# Side-chain replacements in a minibinder against a Methanobrevibacter MarR-family regulator

Target sequence: MIEKSVIIPEHVNYLMTLIKSYEAHFRKNVGSIDINIGEIPILLAIYADEGLNQIDLVKKFHVTEANISKTTKNLLLKDLILKKIDSENNTKKLLFLTEKGQEVSVRLLTFFDEWKEEIKGDISNDEMYAFAKTLEKLYINSQKSF

Starting binder sequence: ESFRGRLFRIYREFRDYLQTPDGRAAFEVMLALVRAINEEDGEGLTEDELWRRATFVGFGFYMVMYDAMP

Predicted starting complex, target first:
């Protein structure tokens, strides 16, 4: 069976290339941290809202309970989080960051800010704002029924 | 507002945004893009790994757009 190529407009290809560049930049600058990309959103969720249990995390991230359980197990093994029994309900285990987990979280958030500054370069806030406003107009137009 | 506090707040807003219908729709677009990259590169990521990759990349782009608004 012969697969037919899809012609991808240059602008769409730029978006895919930005995604690849983002991930390459991450590996170059923070790849020595013992954390997988898939674990980062969960670690930062715990950083943002310590004292949540695994069910609360499932509700906030639209991921399966099995995925959360696997991820929290890995974070525990890496000494990035810890579990404490809820003093008001000993059937619940609450998630907290270790000191190492807090340091890793801050470093990861700093990476996102550094990458933002890197790709923005000398593009002005006015130019970025104009781009955002144009996207908003396109979105508004797309919502019209006809 | 401290640098650490600002980044914390922005990440929390991103997490809450993903819970909205618009955030879910935007996330599905990001997931489609990372899935296309995975197919192009032949990496063989699982659906769970694609979801996590999309979240990681999505926050980076959220940061870029967040700073562009007054």
């Amino acid at each position: 069976m012969i697969e037919k190529s899809v012609i991808i407009p240059e602008h769409v290809n730029y978006l895919m290339t930005l995604i690849k560049s983002y991930e390459a930049h991450f590996r170059k600058n923070v790849g020595s941290i013992d954390i997988n990309i898939g674990e980062i959103p969960i670690l930062l969720a715990i950083y943002a809202d310590e004292g949540l249990n695994q069910i609360d995390l499932v509700k906030k991230f639209h991921v399966t309970e099995a995925n959360i359980s696997k991820t929290t197990k890995n974070l525990l093994l890496k000494d990035l989080i810890l579990k404490k029994i809820d003093s008001e309900n000993n059937t619940k285990k609450l998630l907290f960051l270790t000191e190492k987990g807090q340091e890793v979280s801050v470093r990861l958030l700093t990476f996102f800010d550094e990458w933002k500054e890197e790709i923005k370069g000398d593009i002005s806030n006015d130019e970025m704002y104009a781009f955002a406003k144009t996207l908003e107009k396109l979105y508004i137009n797309s919502q019209k029924s006809f | 507002e401290s640098f650490r506090g600002r980044l914390f707040r922005i990440y929390r807003e991103f997490r809450d945004y993903l819970q909205t219908p618009d955030g879910r729709a935007a996330f599905e677009v990001m997931l489609a893009l990372v899935r296309a990259i995975n197919e192009e590169d032949g990496e063989g990521l699982t659906e769970d790994e694609l979801w996590r990759r999309a979240t990681f990349v999505g926050f980076g782009f959220y940061m870029v757009m967040y700073d562009a608004m007054p």

The site on this DNA-binding transcriptional regulator was mostly helical. Helix 3 of the 70-residue binder lay along a largely nonpolar surface that included target I19, Y22, P41, F112 and W115. Helix 1 reached target Y47, K60 and D113, while helix 2 met target M16, I19 and K20.

All structures and binding outcomes here were predicted by computer, and none was measured. Each candidate was built on and compared with the template, the best design up to that point.

## 1. R15W

R15W was predicted to leave binding about unchanged and was not kept. Tryptophan gave up a salt bridge to target D49, but removed a positive charge near target K60 and added packing on A45. These effects may have cancelled.

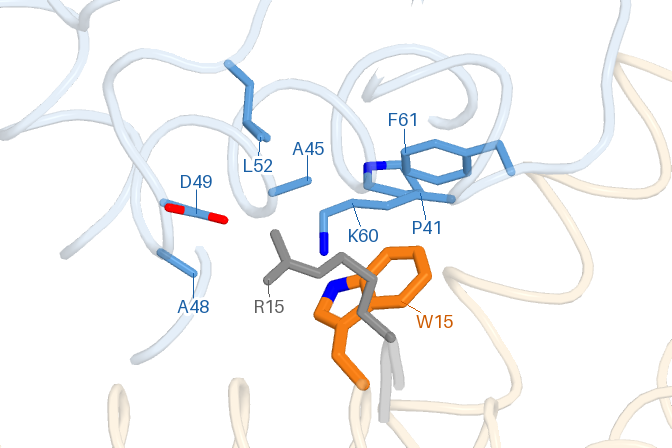
R15W near target A45, D49, K60 and F61, with the old side chain gray, the new one orange and target residues blue. Here and below, any dashes link polar atoms that lie close in one sampled model; a bond that most other predictions lack is treated as absent in the text.

## 2. L7R and F61Y

Predicted engagement of the target waned with L7R and F61Y, so the template stood. Binder L7 had rested on target L109 and D113, and binder F61 on target L18, I19 and W115. Added polarity may have suited these largely nonpolar patches poorly, but the candidate could not be placed reliably, and neither replacement was tested alone.

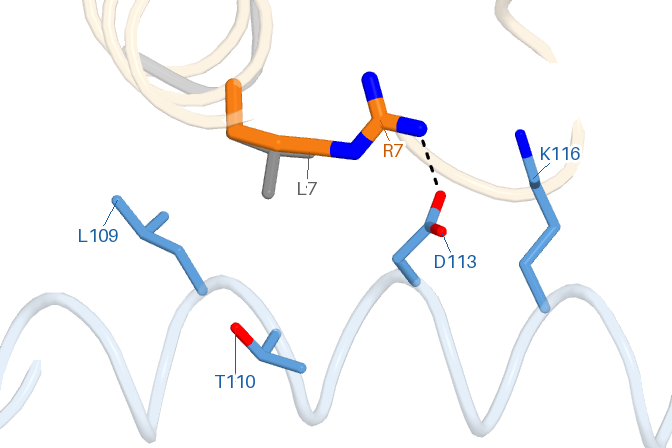
L7R beside target L109, T110 and D113.

## 3. L7I and R52T

The L7I and R52T candidate showed similar predicted binding and was set aside. Isoleucine preserved the contacts with target L109 and D113, and threonine still touched target G38, consistent with a largely undisturbed interface.

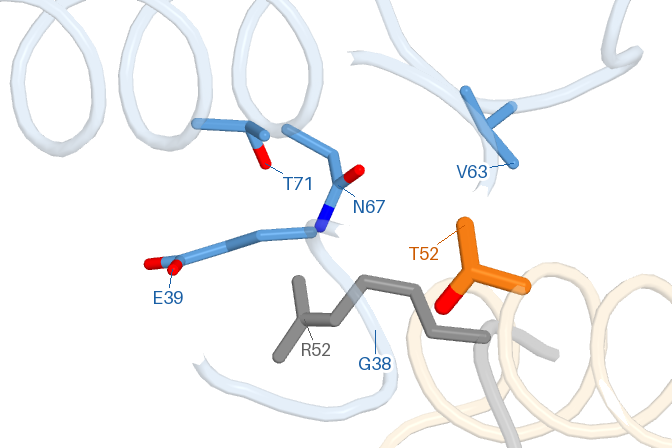
R52T near target G38, V63 and N67.

## 4. F8K

F8K was expected to strengthen binding greatly, and this candidate became the template. Lysine lay against target Y47 and A48, as phenylalanine had, while binder M63 gained a contact with target K116. These small differences did not explain so large a gain.

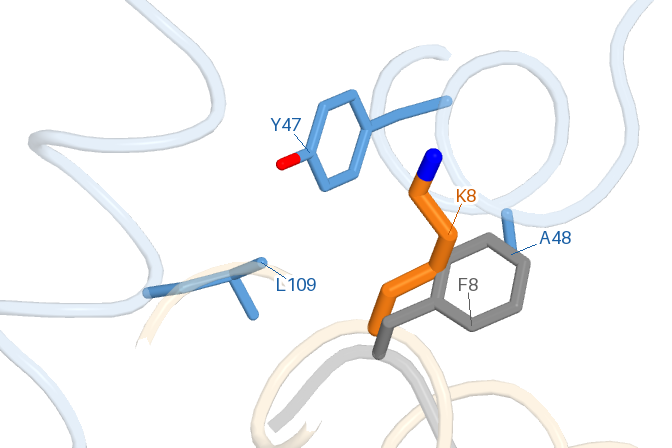
F8K beside target Y47 and A48.

## 5. R4F

Modelled engagement persisted at about the same level with R4F, which was not retained. Both side chains touched target V106, so the aromatic ring found no new partner. A few contacts lapsed elsewhere, including that of binder F3 with target T110.

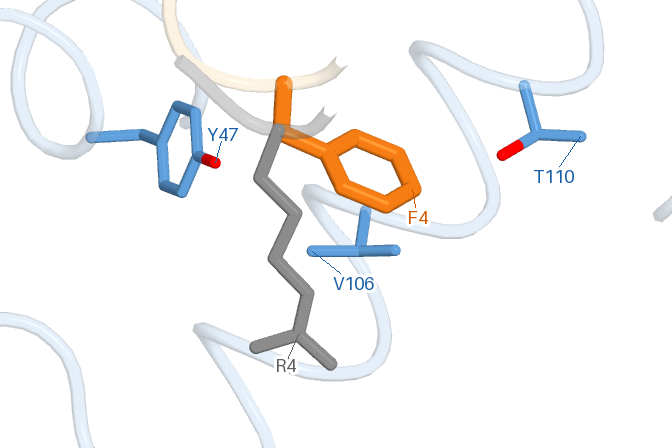
R4F near target Y47, V106 and T110.

## 6. L7I, I37L, R52V and T55K

The candidate with L7I, I37L, R52V and T55K showed poorer predicted binding and was dropped. Valine lost the hydrogen bonds that binder R52 made in this template to target N67 and the G38 backbone. Binder I7 no longer reached target D113, whereas binder L37 kept the existing contacts. Binder K55 gained a hydrogen bond to the target F61 backbone but brought a charge near nonpolar P41. No single cause was isolated.

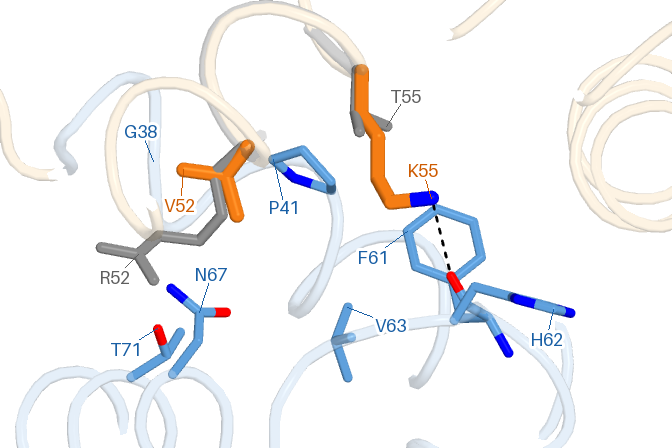
R52V and T55K near target G38, P41, F61 and N67.

## 7. R12H, R52A, R53P and M69G

Together, R12H, R52A, R53P and M69G were predicted to weaken binding, and none was kept. Removing the three arginines cost salt bridges to target D49 and E23 and hydrogen bonds to A48, G38 and N67. Glycine lost methionine's contact with target A132. Proline may also have strained binder helix 3, although the individual effects could not be separated.

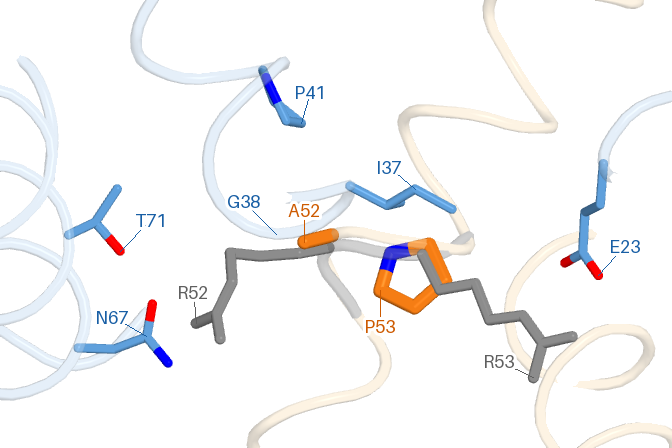
R52A and R53P near target E23, I37, G38 and N67.

## 8. F59D and M63L

With F59D and M63L, computed engagement fell sharply, and the template stayed. Binder F59 had packed against target L109 and F112, but aspartate reached only F112. Leucine lost methionine's contact with target K116. The cost of stripping water from a carboxylate on a nonpolar surface was a plausible cause, though F59D was not tested alone.

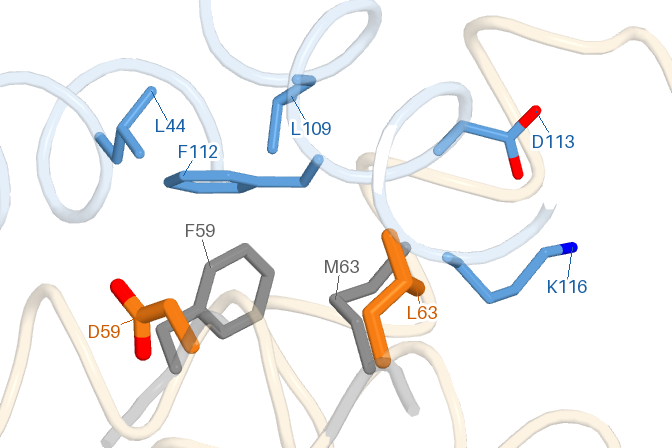
F59D and M63L beside target L109, F112, D113 and K116.

## 9. R52L

The R52L candidate showed better predicted binding and became the template. Leucine exchanged arginine's hydrogen bonds to target G38 and N67 for packing across G38, P41, I42 and V63. Nearby, binder D48 gained contacts with target V63 and T64. Threonine, valine and alanine at position 52 had touched only target G38, suggesting that this patch rewarded a nonpolar side chain long enough to span it.

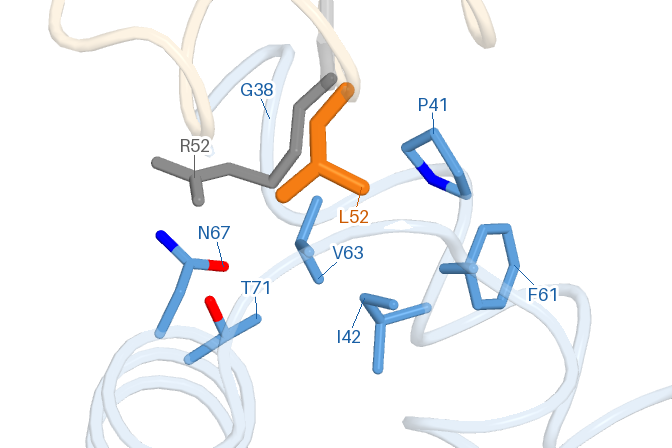
R52L beside target G38, P41, I42 and V63.

## 10. F3E

F3E was expected to leave binding much as it was and was not adopted. Glutamate lost the ring's packing on target T110 and D113 and placed a like charge near D113. Tolerance of both changes suggested that position 3 contributed little.

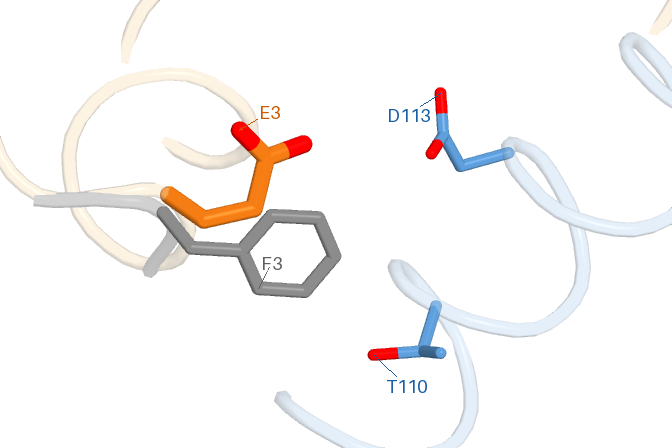
F3E near target T110 and D113.

## 11. R4P and R15L

Predicted engagement intensified with R4P and R15L, and both entered the template. Proline kept the contact with target V106. Leucine settled against target A45 and F61, shedding both the salt bridge to D49 and the like charge near K60. A compact nonpolar group may have fitted here, but tryptophan had made a similar trade without benefit, and the gain could also have come from proline.

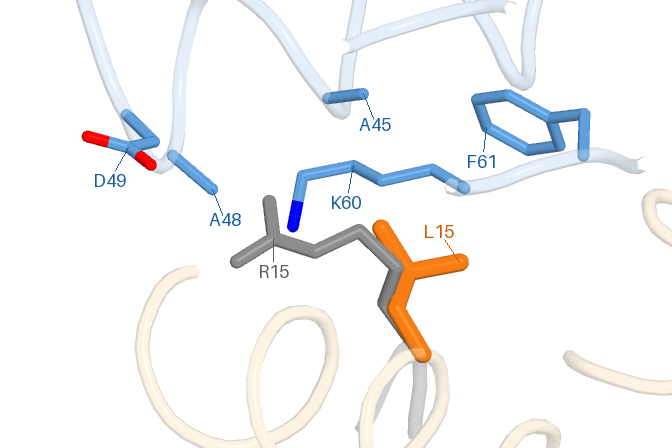
R15L near target A45, D49, K60 and F61.

## 12. A36L

The A36L candidate showed essentially unchanged binding in the model and was not kept. Leucine packed against target M16, which alanine had only grazed, but the fuller contact brought no evident benefit.

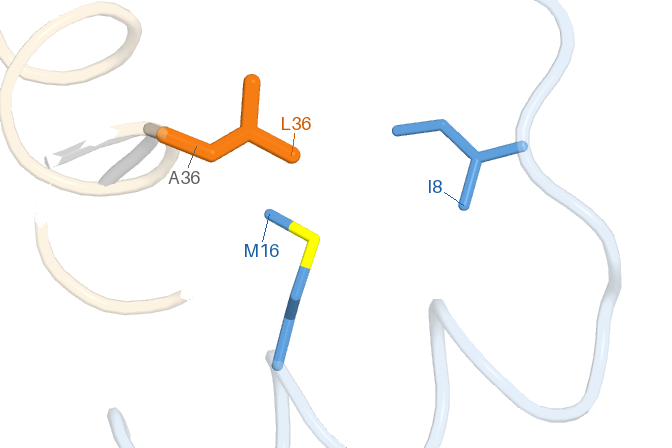
A36L near target I8 and M16.

## 13. F3R

F3R was predicted to make little difference to binding, and the template stood. A salt bridge to target D113 replaced phenylalanine's packing on that residue. Opposite charges at binder position 3 had thus both been tolerated without gain.

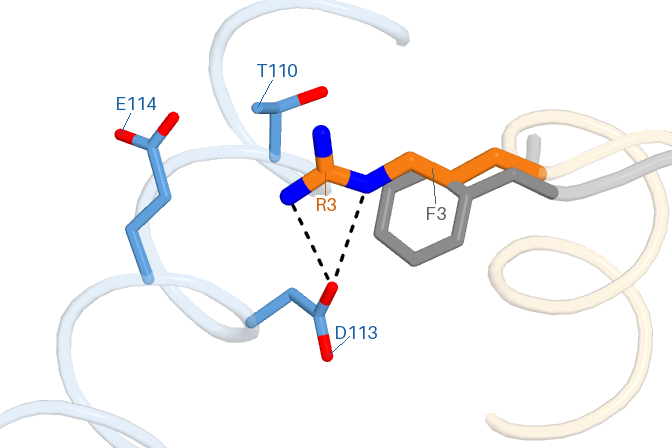
F3R beside target T110, D113 and E114.

## 14. F3R, D22P, W51K and M63N

Modelled engagement increased with F3R, D22P, W51K and M63N, and all four were carried forward. Lysine traded tryptophan's packing on target H62 for a hydrogen bond to its backbone and still touched V63. Asparagine replaced methionine's packing on target F112 and D113 with a hydrogen bond to D113, which also paired with binder R3. Binder position 22 made no steady contact before or after, while binder E49 gained a salt bridge to target K70. Since F3R alone had been neutral, the gain probably required at least one of the other replacements.

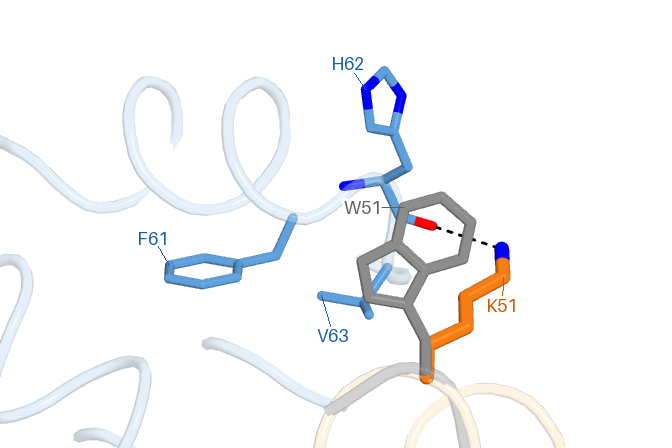
W51K beside target F61, H62 and V63.

## 15. R12S

The R12S candidate showed comparable predicted binding and was set aside. Serine lost arginine's hydrogen bond to the target A48 backbone and scarcely reached that residue, suggesting that the contact was dispensable in this template.

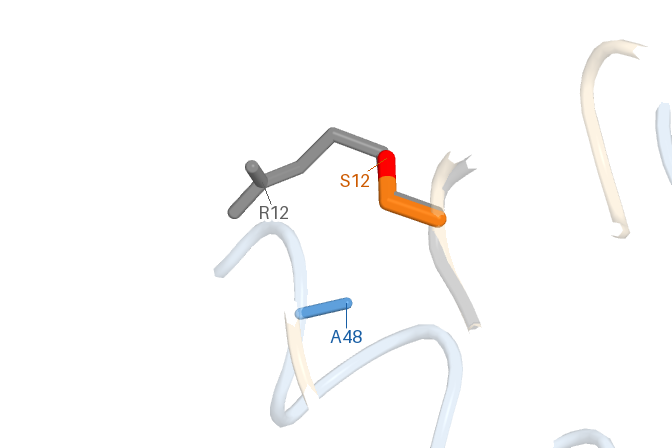
R12S near target A48.

## 16. K8R

K8R was expected to leave binding about level, so lysine remained. Arginine kept the packing on target Y47 and A48 and added a hydrogen bond to the Y47 backbone, while binder E49 lost its salt bridge to target K70. Either long, basic side chain appeared to serve.

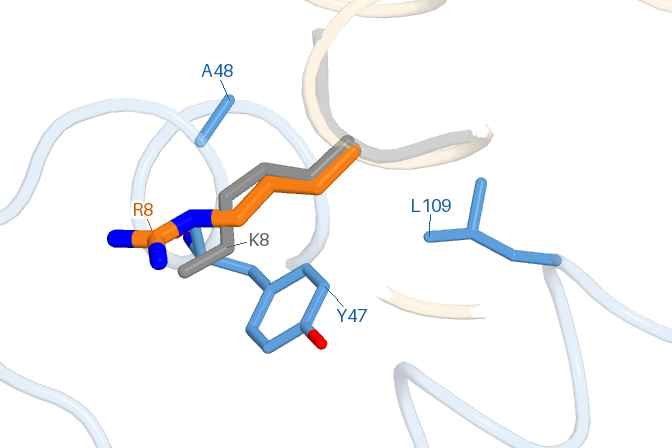
K8R beside target Y47 and A48.

## 17. A68I

Computed engagement held steady with A68I, which was not adopted. Isoleucine retained alanine's contact with target M128 and also reached Y129, but extra bulk near the binder's C-terminus apparently added little.

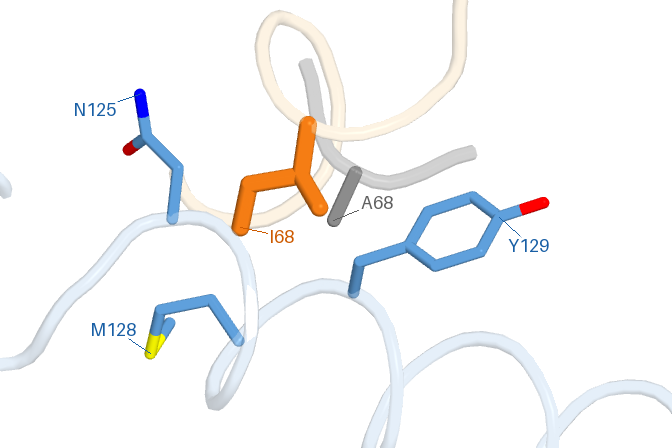
A68I near target M128 and Y129.

## 18. Q19W

The Q19W candidate showed little change in predicted binding and was not kept. Glutamine's hydrogen bonds to target H62 and the K60 backbone gave way to packing on K59 and K60, possibly an even exchange.

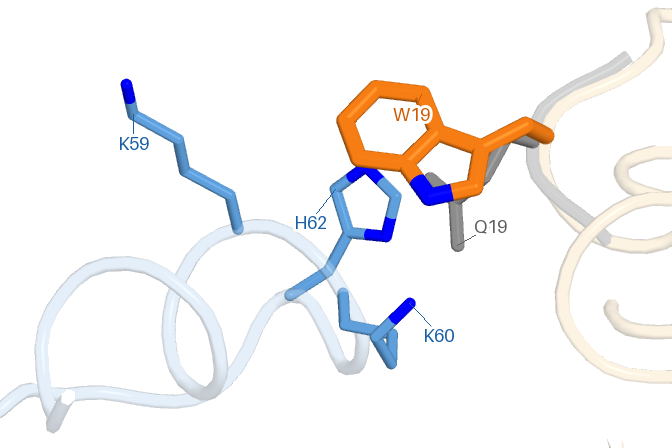
Q19W beside target K59, K60 and H62.

## 19. E40I and V57H

E40I with V57H was predicted to leave binding roughly unchanged, and the template stayed. Isoleucine lost the salt bridge to target K20, but binder D41 formed one instead. Histidine kept valine's packing on target I19, Y22 and E23 and added a hydrogen bond to E23. This may have been offset as binder F56 lost its backbone hydrogen bond to target Y22 and binder F61 left target I19.

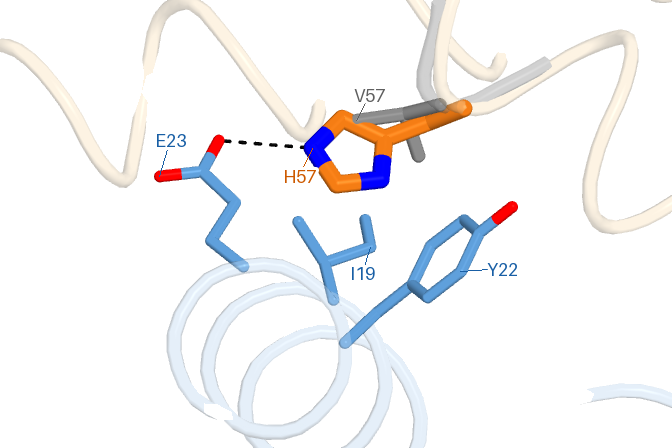
V57H beside target I19, Y22 and E23.

## The best design and the target's preferences

Candidate 14 was the best design, with a confidently modelled interface and far better predicted binding than the start. It carried F3R, R4P, F8K, R15L, D22P, W51K, R52L and M63N.

Final binder sequence: ESRPGRLKRIYREFLDYLQTPPGRAAFEVMLALVRAINEEDGEGLTEDELKLRATFVGFGFYNVMYDAMP

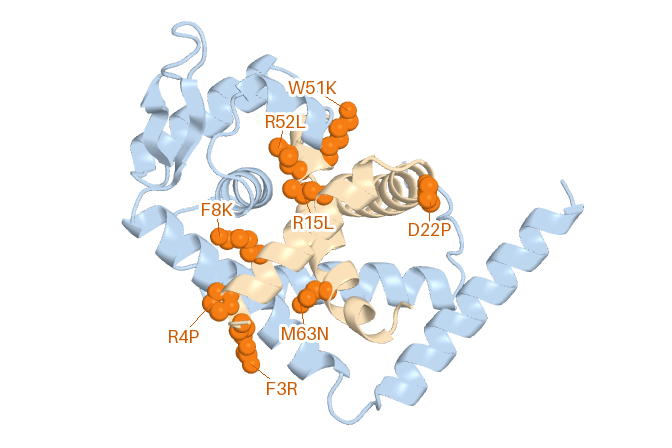
The final complex, with the target pale blue, the binder pale orange and side chains that differ from the start as orange spheres.

The modelled interface rested on nonpolar binder residues: F56, V57, F59, F61, V64 and M65 in helix 3, supported by L7, Y11, M30, L33 and I37. Several were never varied, so their role was inferred from contacts alone.

The predictions most clearly favored a long, basic side chain at binder position 8, against target Y47 and A48, and leucine at position 52, across target P41, I42 and V63. They also favored binder P4 with L15, and the hydrogen-bonding K51 and N63 with R3 and P22, though only as groups. Charge alone at position 3 and extra bulk at 19, 36 or 68 earned nothing evident. The predictions disfavored combinations that put charge at the packed binder positions 7, 55 or 59, or that removed several polar contacts while placing proline within helix 3.